# Fitting a nanobody to the HicB antitoxin

How can a binder cover a nonpolar patch that is bordered by charges of both signs? This site offered helical valines and a phenylalanine among acidic and basic side chains, next to a glycine-rich loop and exposed strands. Burying such a surface releases water, but any charge buried with it needs a partner.

The target was a type II toxin-antitoxin system HicB family antitoxin from Pseudomonadota, possibly a single domain of it: MNVMTVDDYHATIEFDPDLDMFRGEILGLNGGADFYGKNPEELRAEFKRSLQVFLEVCAEKKSKGAGSN

The starting binder was a 125-residue nanobody: QVQLVESGGGLVQTGGSLRLSCAASGRTDILNSMGWFRQAPGKEREFVSSIRFDIDRTFYANSVKGRFTISRDNAKNTVYLQMNSLKAEDTAVYYCAAVIRGFRLEEGNDGLQYWGQGTQVTVSS

Structure prediction before any mutation:
Amino acid sequence: MNVMTVDDYHATIEFDPDLDMFRGEILGLNGGADFYGKNPEELRAEFKRSLQVFLEVCAEKKSKGAGSN
Amino acid sequence: QVQLVESGGGLVQTGGSLRLSCAASGRTDILNSMGWFRQAPGKEREFVSSIRFDIDRTFYANSVKGRFTISRDNAKNTVYLQMNSLKAEDTAVYYCAAVIRGFRLEEGNDGLQYWGQGTQVTVSS
């Protein structure tokens, strides 16, 4: 069970032997959002930052009429 | 809001060199990758090279490996493509592209990526 949680989002964590790093893949995002880190603390920071950017961009597109109302 | 501006294109002889630049402005803090695509007349746009910031890795299409080198100047939010040993088949419009954090730089990231207007590279014998 290799799941990391930030806010209401979950990511599966697995080791990437080609990069010698851990890769997280955020569940429930249509785009296959991922992040990398060498330890749990880096993974959590990268998860949080990537998620914040994704949600901000999606909200921006929504408010500009990209599918809202 | 990210703007990408390419420069450095031009006419060069086979075997010559050019260096392309792509300067990013605006909300550059949201970007995780920048790179280059190219499109020759009558062909589909193809990946050339990219640099992914979170893992500090560079990537190259097989057709340019060993001849092209991508690099980044963080202080200037600028990415460079050094093109050496140019061939006629390298003739194309070269587009700078960037993608937000968490996504890979590849075609099909509609709304999650940014493009420059392109710069022409022409390799003549």

Every structure, gain, loss and tie described here was computed rather than measured. Numbering runs sequentially along each chain and follows no antibody scheme. Substituted residues always belong to the binder, and the partners they touch belong to the target. Each design was built on, and compared with, the best so far, called the incumbent.

## 1. Position 52

The first substitution was R to N at position 52 in CDR2, where arginine formed a salt bridge with target D34 and rested against Y36. In terms of predicted binding, this was a large step backward. No reliable pose emerged. Asparagine is short and neutral, so it probably could replace neither interaction.

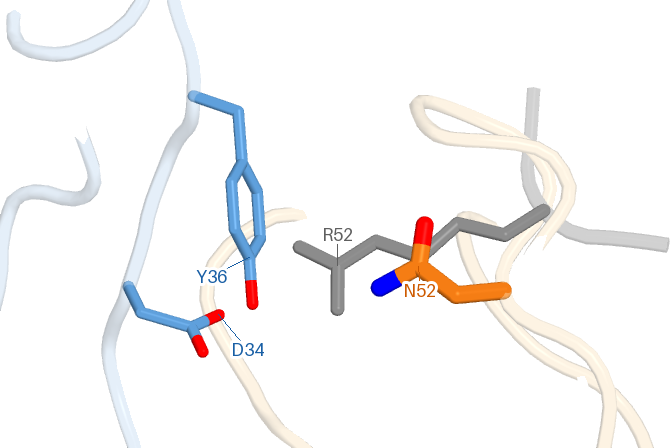
R to N at position 52 near target D34 and Y36, with the old side chain gray, the new one orange and target residues blue. Dashes in these pictures mark polar contacts in a single prediction; a bond that most other predictions lack is treated as absent in the text.

## 2. Positions 54 and 111

This design combined D to E at position 54, which grazed Y36, with G to D at position 111 in CDR3, which had a backbone hydrogen bond to K61. In a word, the prediction was worse. The binder could not be placed confidently, leaving no contacts to explain the loss or separate the substitutions.

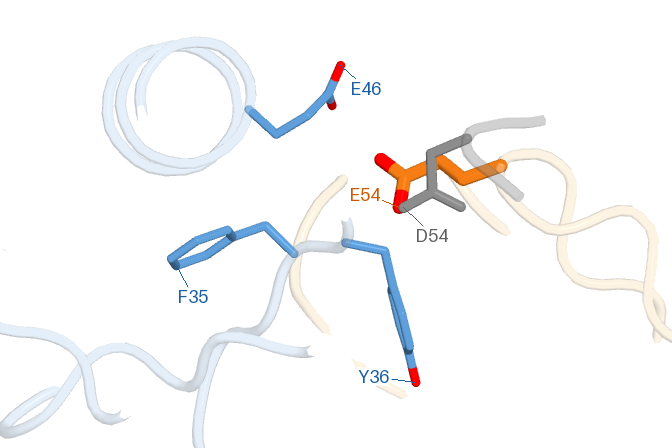
D to E at position 54, with target F35, Y36 and E46.

## 3. Position 104

Next came R to W at position 104 in CDR3. The arginine paired with D34 but lay near the target's positive R23. With tryptophan introduced, the modelled complex was tighter, and this design became the incumbent. W104 hydrogen-bonded to D34 and leaned on Y36, while binder R101 gained a hydrogen bond to S50. The indole probably kept a donor for the aspartate while removing the repulsion.

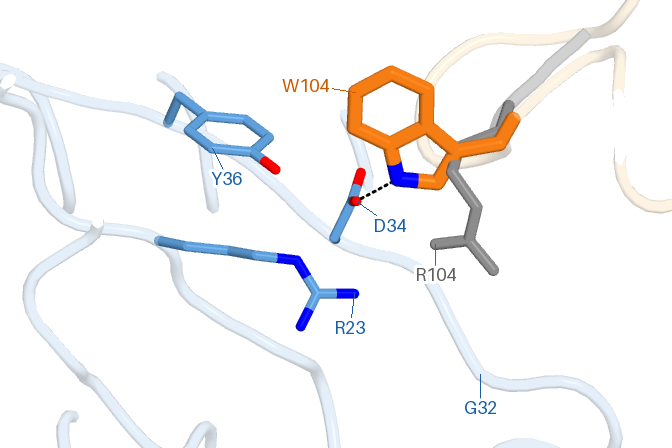
R to W at position 104, with target R23, G32, D34 and Y36.

## 4. Positions 100, 102 and 111

The substitutions were I to V at position 100, G to S at 102 and G to S at 111. I100 lay against V53 and V57, G102 shared a backbone hydrogen bond with D34, and G111 brushed K61. For predicted binding, the set was a major setback, with no dependable pose. Lost nonpolar surface or altered loop geometry could each have contributed.

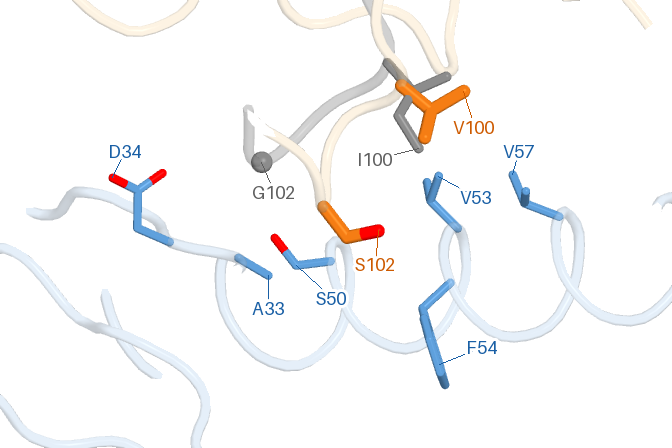
G to S at position 102 and I to V at 100, with target D34, V53, F54 and V57.

## 5. Position 100

Here the only substitution was I to L at position 100, against V53 and V57. Summed up briefly, the prediction was far worse. Leucine reached only V57, binder R101 lost its hold on S50, and W104 lost its hydrogen bond to D34. Since these side chains are isomers, shape was the likely cause: moving the branch point apparently disturbed the surrounding loop.

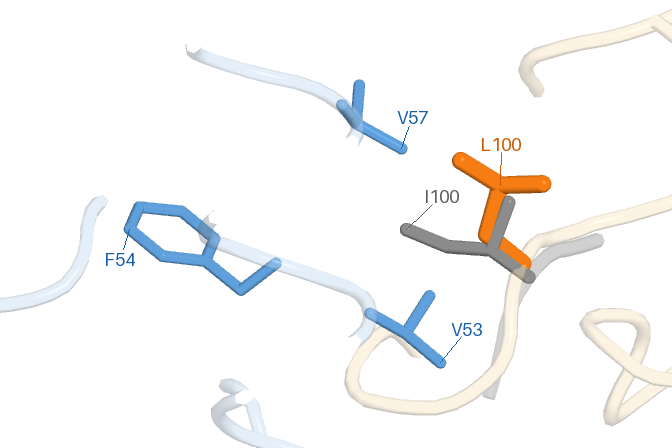
I to L at position 100, with target V53, F54 and V57.

## 6. Positions 55, 101 and 102

This design made I to V at position 55, R to K at 101 and G to Y at 102. I55 touched L19 and Y36, and G102 bonded to the D34 backbone. R101 paired with E46, hydrogen-bonded to S50 and lay along R49 and V53. With these introduced, the complex was predicted to be much weaker. No trustworthy pose was available to show which substitution mattered.

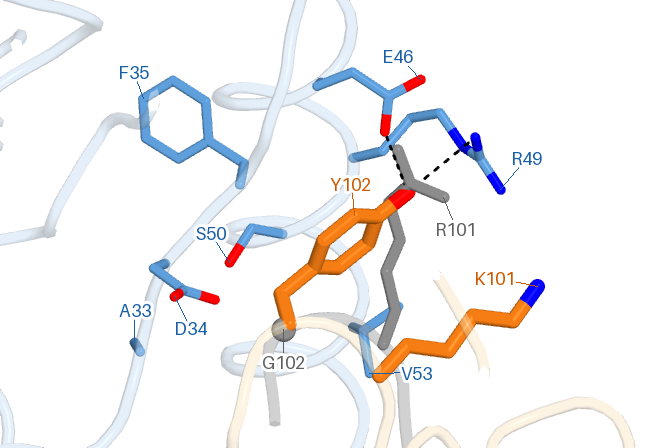
G to Y at position 102 and R to K at 101, with target D34, E46, R49, S50 and V53.

## 7. Positions 53, 101 and 104

F to L at position 53, which had no steady target contact, accompanied R to K at 101 and W to R at 104. R101 held E46 and S50, and W104 engaged D34 and Y36. Predicted binding fell far behind the incumbent. L53 made no lasting contact either. K101 stayed along R49 and V53 but lost E46 and S50, while R104 paired with D34 and again approached R23. Lysine's shorter reach and the restored repulsion plausibly outweighed new nonpolar contacts elsewhere.

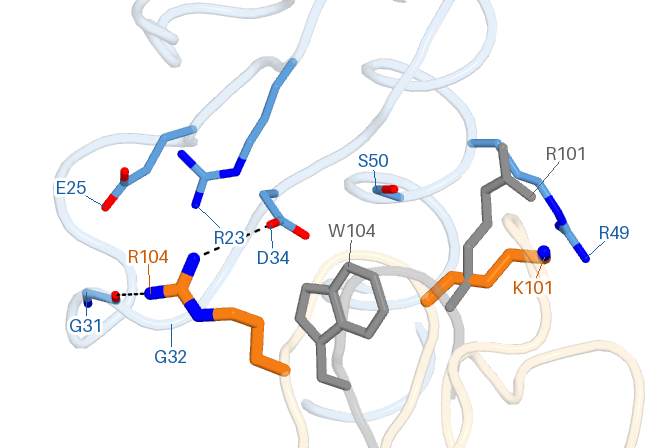
R to K at position 101 and W to R at 104, with target R23, D34, R49 and S50.

## 8. Positions 30 and 103

I to W at position 30 in CDR1 came with F to L at 103. I30 touched V53, and F103 covered G31, G32, A33 and F54. The computed verdict was much worse. W30 spread across V53, E56, V57 and E60 and hydrogen-bonded to E56, but L103 kept only G32 and F54. Reduced coverage of the target loop may have been costly in this pose, though neither substitution was tested alone.

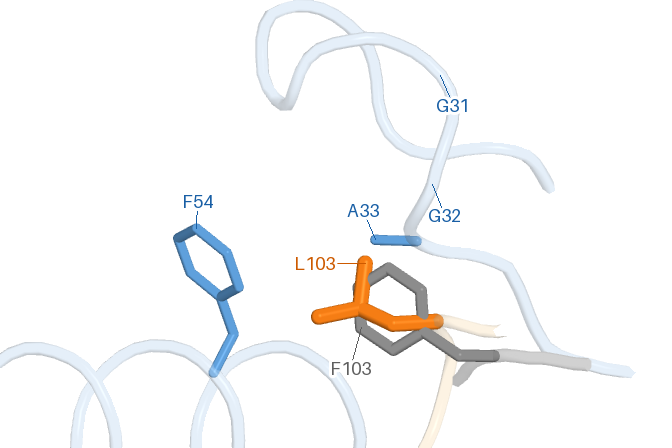
F to L at position 103, with target G31, G32, A33 and F54.

## 9. Positions 52, 101 and 110

The substitutions were R to H at position 52, R to K at 101 and D to E at 110. The arginines paired with D34 and E46 respectively, and D110 skimmed K61. Once these were introduced, the predicted complex was far weaker and its geometry uncertain. Altering both salt-bridging arginines was a plausible cause, but no contacts could confirm it.

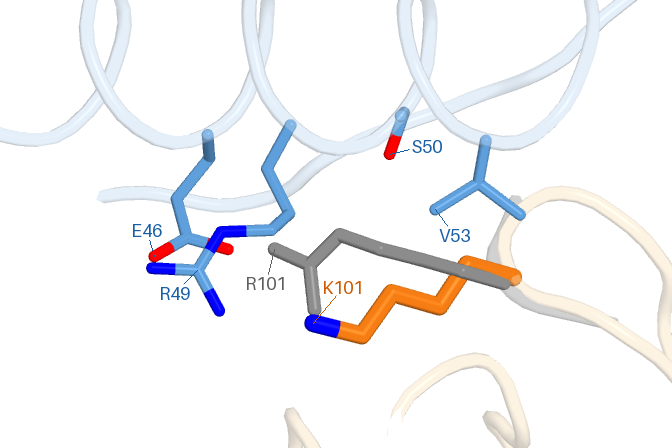
R to K at position 101, laid onto the earlier design's pose, with target E46, R49, S50 and V53.

## 10. Positions 54, 110 and 112

This design joined D to G at position 54, D to E at 110 and L to F at 112. The old residues made only glancing contacts: D54 with Y36, D110 with K61, and L112 with F54 and V57. In predicted binding, it was a long step backward, without a credible pose. Those faint contacts did not explain so large a loss.

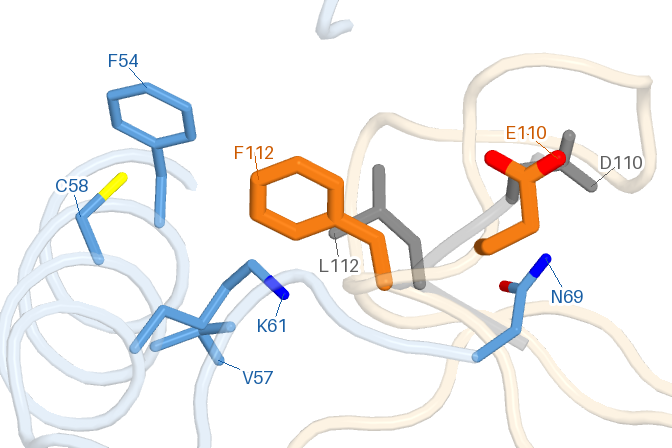
L to F at position 112 and D to E at 110, with target F54, V57, C58 and K61.

## 11. Positions 30, 102 and 113

I to W at position 30 was combined with G to I at 102 and Q to D at 113. I30 touched V53, G102 bonded to the D34 backbone, and Q113 had no stable partner. In a word, the prediction was better, making this the incumbent.

The pose shifted. W30 covered V53, E56, V57 and E60 and hydrogen-bonded to E56, I102 settled against V53, F54 and V57, and D113 stayed unengaged. Binder F103 gained a backbone hydrogen bond with G32. Broader burial of the helix probably paid for the costs: binder R52 left D34 and Y36, I100 left V53, and binder D29 and D54 approached the like charges of E56 and D34. No single substitution could be credited.

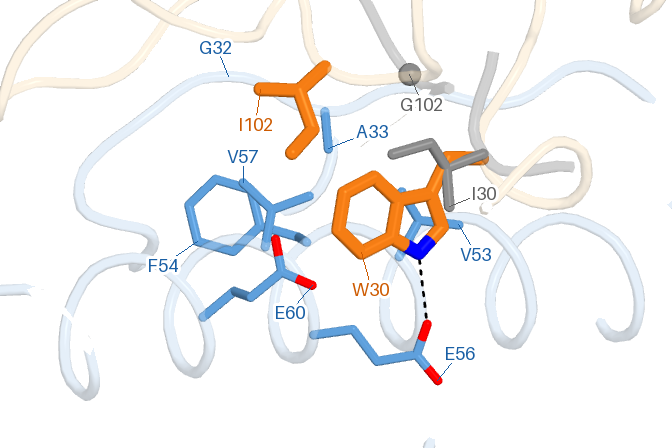
I to W at position 30 and G to I at 102, with target V53, F54, E56, V57 and E60.

## 12. Position 110

The substitution was D to R at position 110, which had a backbone hydrogen bond to K61. With arginine introduced, the complex was predicted to be much weaker, and no pose was convincing. Replacing a negative charge with a positive one beside a lysine probably created repulsion.

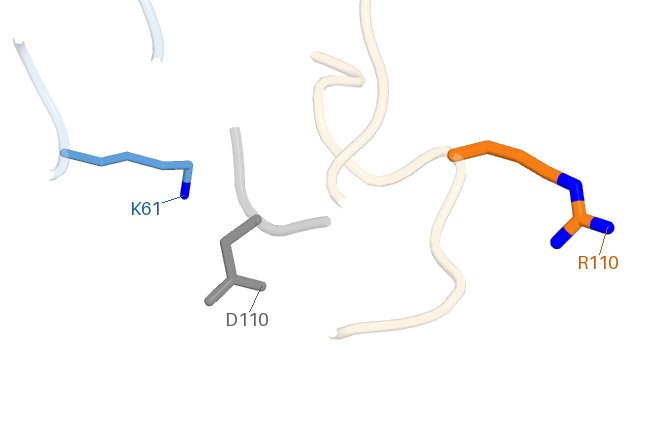
D to R at position 110, laid onto the earlier design's pose, with target K61.

## 13. Positions 29 and 103

D to Q at position 29 removed an acid near target E56. It came with F to L at 103, which lay over G32, A33 and D34 and bonded to the G32 backbone. In terms of predicted binding, the pair was an improvement and was carried forward.

Q29 lightly touched R49, V53 and E56, and L103 preserved the phenylalanine's contacts. Binder R101 gained a hydrogen bond to the E46 backbone, although it and I102 left V53, and R27 lost its bridge to E56. Relief of repulsion was a plausible explanation. W30 and L103, unfavorable together in design 8, now coexisted in the incumbent, suggesting that their value depended on their neighbors and the pose.

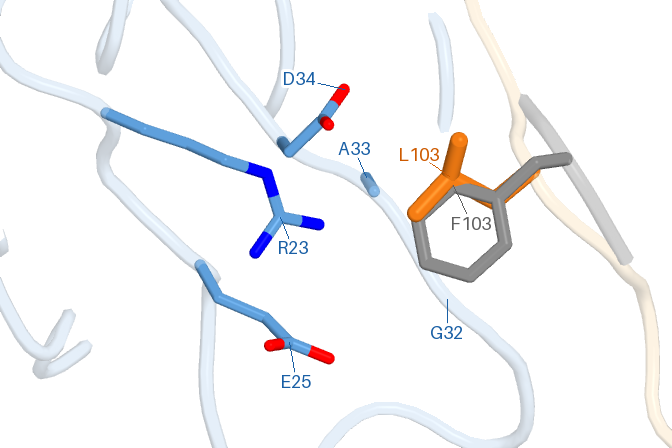
F to L at position 103, with target R23, G32, A33 and D34.

## 14. Positions 27 and 101

This design made R to Y at both positions 27 and 101. R27 paired with E60, while R101 paired with E46 and hydrogen-bonded to its backbone and to S50. The prediction, put briefly, was far worse. Y27 merely grazed E60. Y101 hydrogen-bonded to E46 and lay along R49, S50 and V53, but neutral rings apparently could not replace the lost charge pairing.

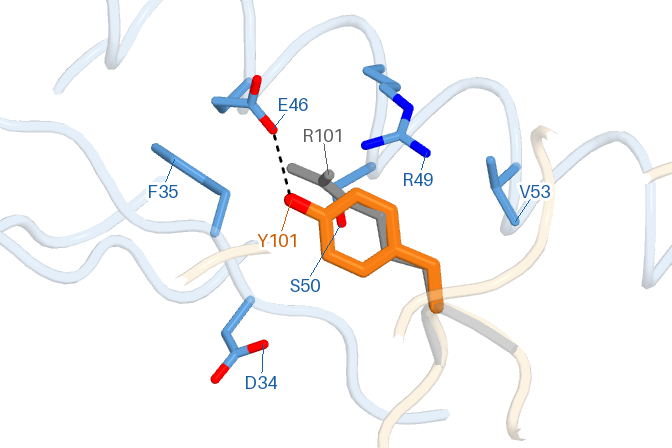
R to Y at position 101, with target E46, R49, S50 and V53.

## 15. Positions 101, 105 and 110

The substitutions were R to L at position 101, L to Q at 105 and D to Y at 110. R101 held E46 and S50, L105 rested on F54 and K61, and D110 had its backbone bond to K61. Their introduction gave a far weaker predicted complex with no reliable placement. Losing charges or putting an amide against F54 could each have hurt.

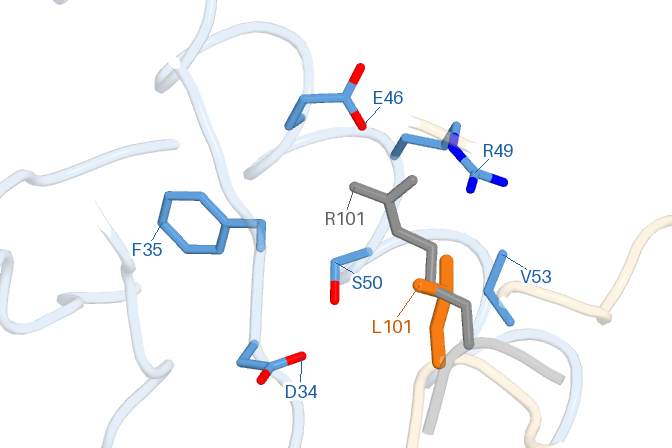
R to L at position 101, with target E46, R49, S50 and V53.

## 16. Positions 29, 102 and 104

Q to D at position 29, I to G at 102 and W to R at 104 restored starting residues. Q29 skimmed the helix, I102 touched F54 and V57, and W104 now covered G31 and G32, with a backbone bond to G32. For predicted binding, this was a steep decline.

The pose moved, and binder R52 regained D34 and Y36. However, D29 had no steady partner, G102 only brushed G32 through D34, and R104 sat near R23 without a salt bridge. Lost burial and renewed repulsion were the likely costs.

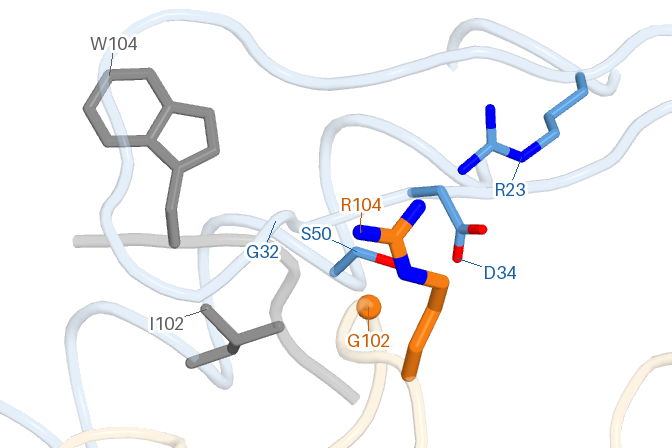
I to G at position 102 and W to R at 104, with the old binder laid onto the new pose beside target R23, G32, D34 and S50.

## 17. Positions 27 and 105

R to Q at position 27, the partner of E60, accompanied L to M at 105, against F54 and K61. In a word, the prediction was neutral, so the incumbent stayed. Q27 only grazed E56, while M105 extended its contacts to V57 and C58. Either the salt bridge mattered little, or the flexible methionine made up for it.

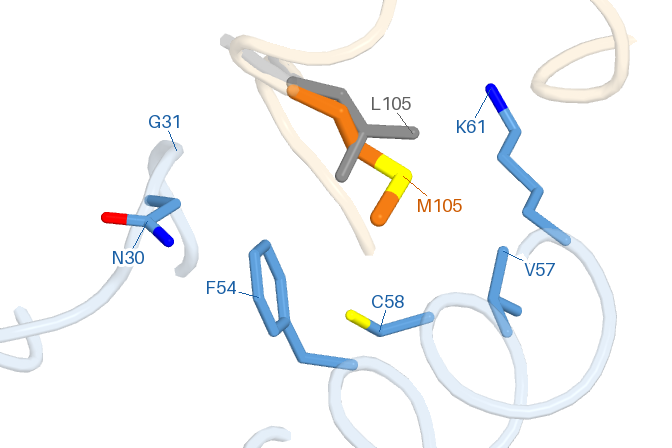
L to M at position 105, with target F54, V57, C58 and K61.

## 18. Positions 55 and 105

This design paired I to L at position 55, which touched L19, M21 and Y36, with L to Y at 105, against F54 and K61. With both introduced, the modelled complex was weaker. L55 lost M21, while Y105 added C58. Poorer packing at 55 or an awkwardly rigid ring at 105 might have been responsible.

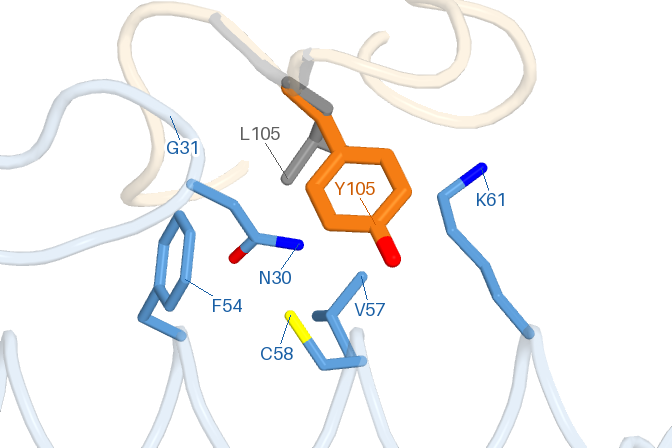
L to Y at position 105, with target F54, V57, C58 and K61.

## 19. Position 102

The substitution was I to V at position 102, against F54 and V57. In terms of predicted binding, it was neither a gain nor a loss, and it was not kept. Valine preserved both contacts, and binder R101 regained V53, suggesting that isoleucine's extra carbon was dispensable.

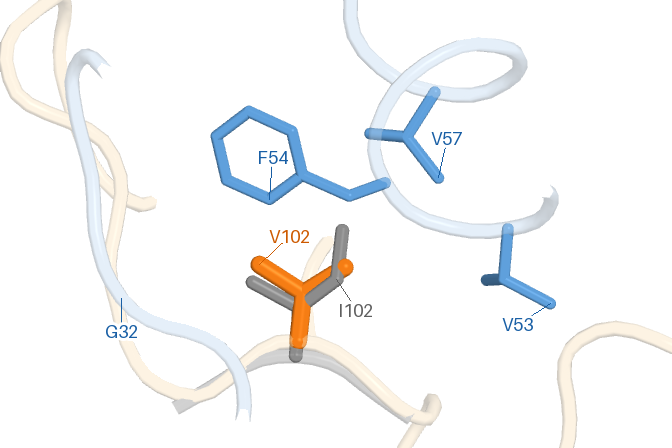
I to V at position 102, with target G32, V53, F54 and V57.

## What the predictions favor

Design 13 was the best overall, with a confidently modelled interface and far better predicted binding than the start. It carried Q29, W30, I102, L103, W104 and D113.

Its sequence was: QVQLVESGGGLVQTGGSLRLSCAASGRTQWLNSMGWFRQAPGKEREFVSSIRFDIDRTFYANSVKGRFTISRDNAKNTVYLQMNSLKAEDTAVYYCAAVIRILWLEEGNDGLDYWGQGTQVTVSS

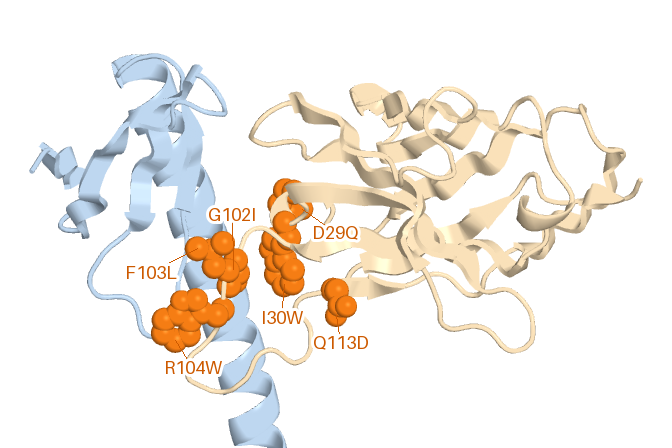
The whole final complex, with the target pale blue, the binder pale orange and side chains that differ from the start as orange spheres.

The predictions favored nonpolar coverage of the target's helical V53, F54 and V57. On the binder, that meant tryptophan at 30, isoleucine at 100, isoleucine or valine at 102, and leucine or perhaps methionine at 105. Binder L103 and W104 covered the target loop and bonded to the G32 backbone, while I55 fitted against L19, M21 and Y36.

Around that core, the models favored arginine at 101 for E46 and S50, aspartate at 110 near K61, and probably a neutral residue at 29 near E56. Every design that replaced R101 fared far worse, though always alongside other substitutions. The bridge from binder R27 to E60 appeared more negotiable.

The clearest things to avoid were arginine at 104 beside R23, arginine at 110 beside K61, and leucine at 100. Replacing R52 was also unfavorable while it paired with D34. Overall, the predictions favored closely shaped nonpolar side chains on the helix, backbone hydrogen bonds to the loop, and complementary charges at the rim.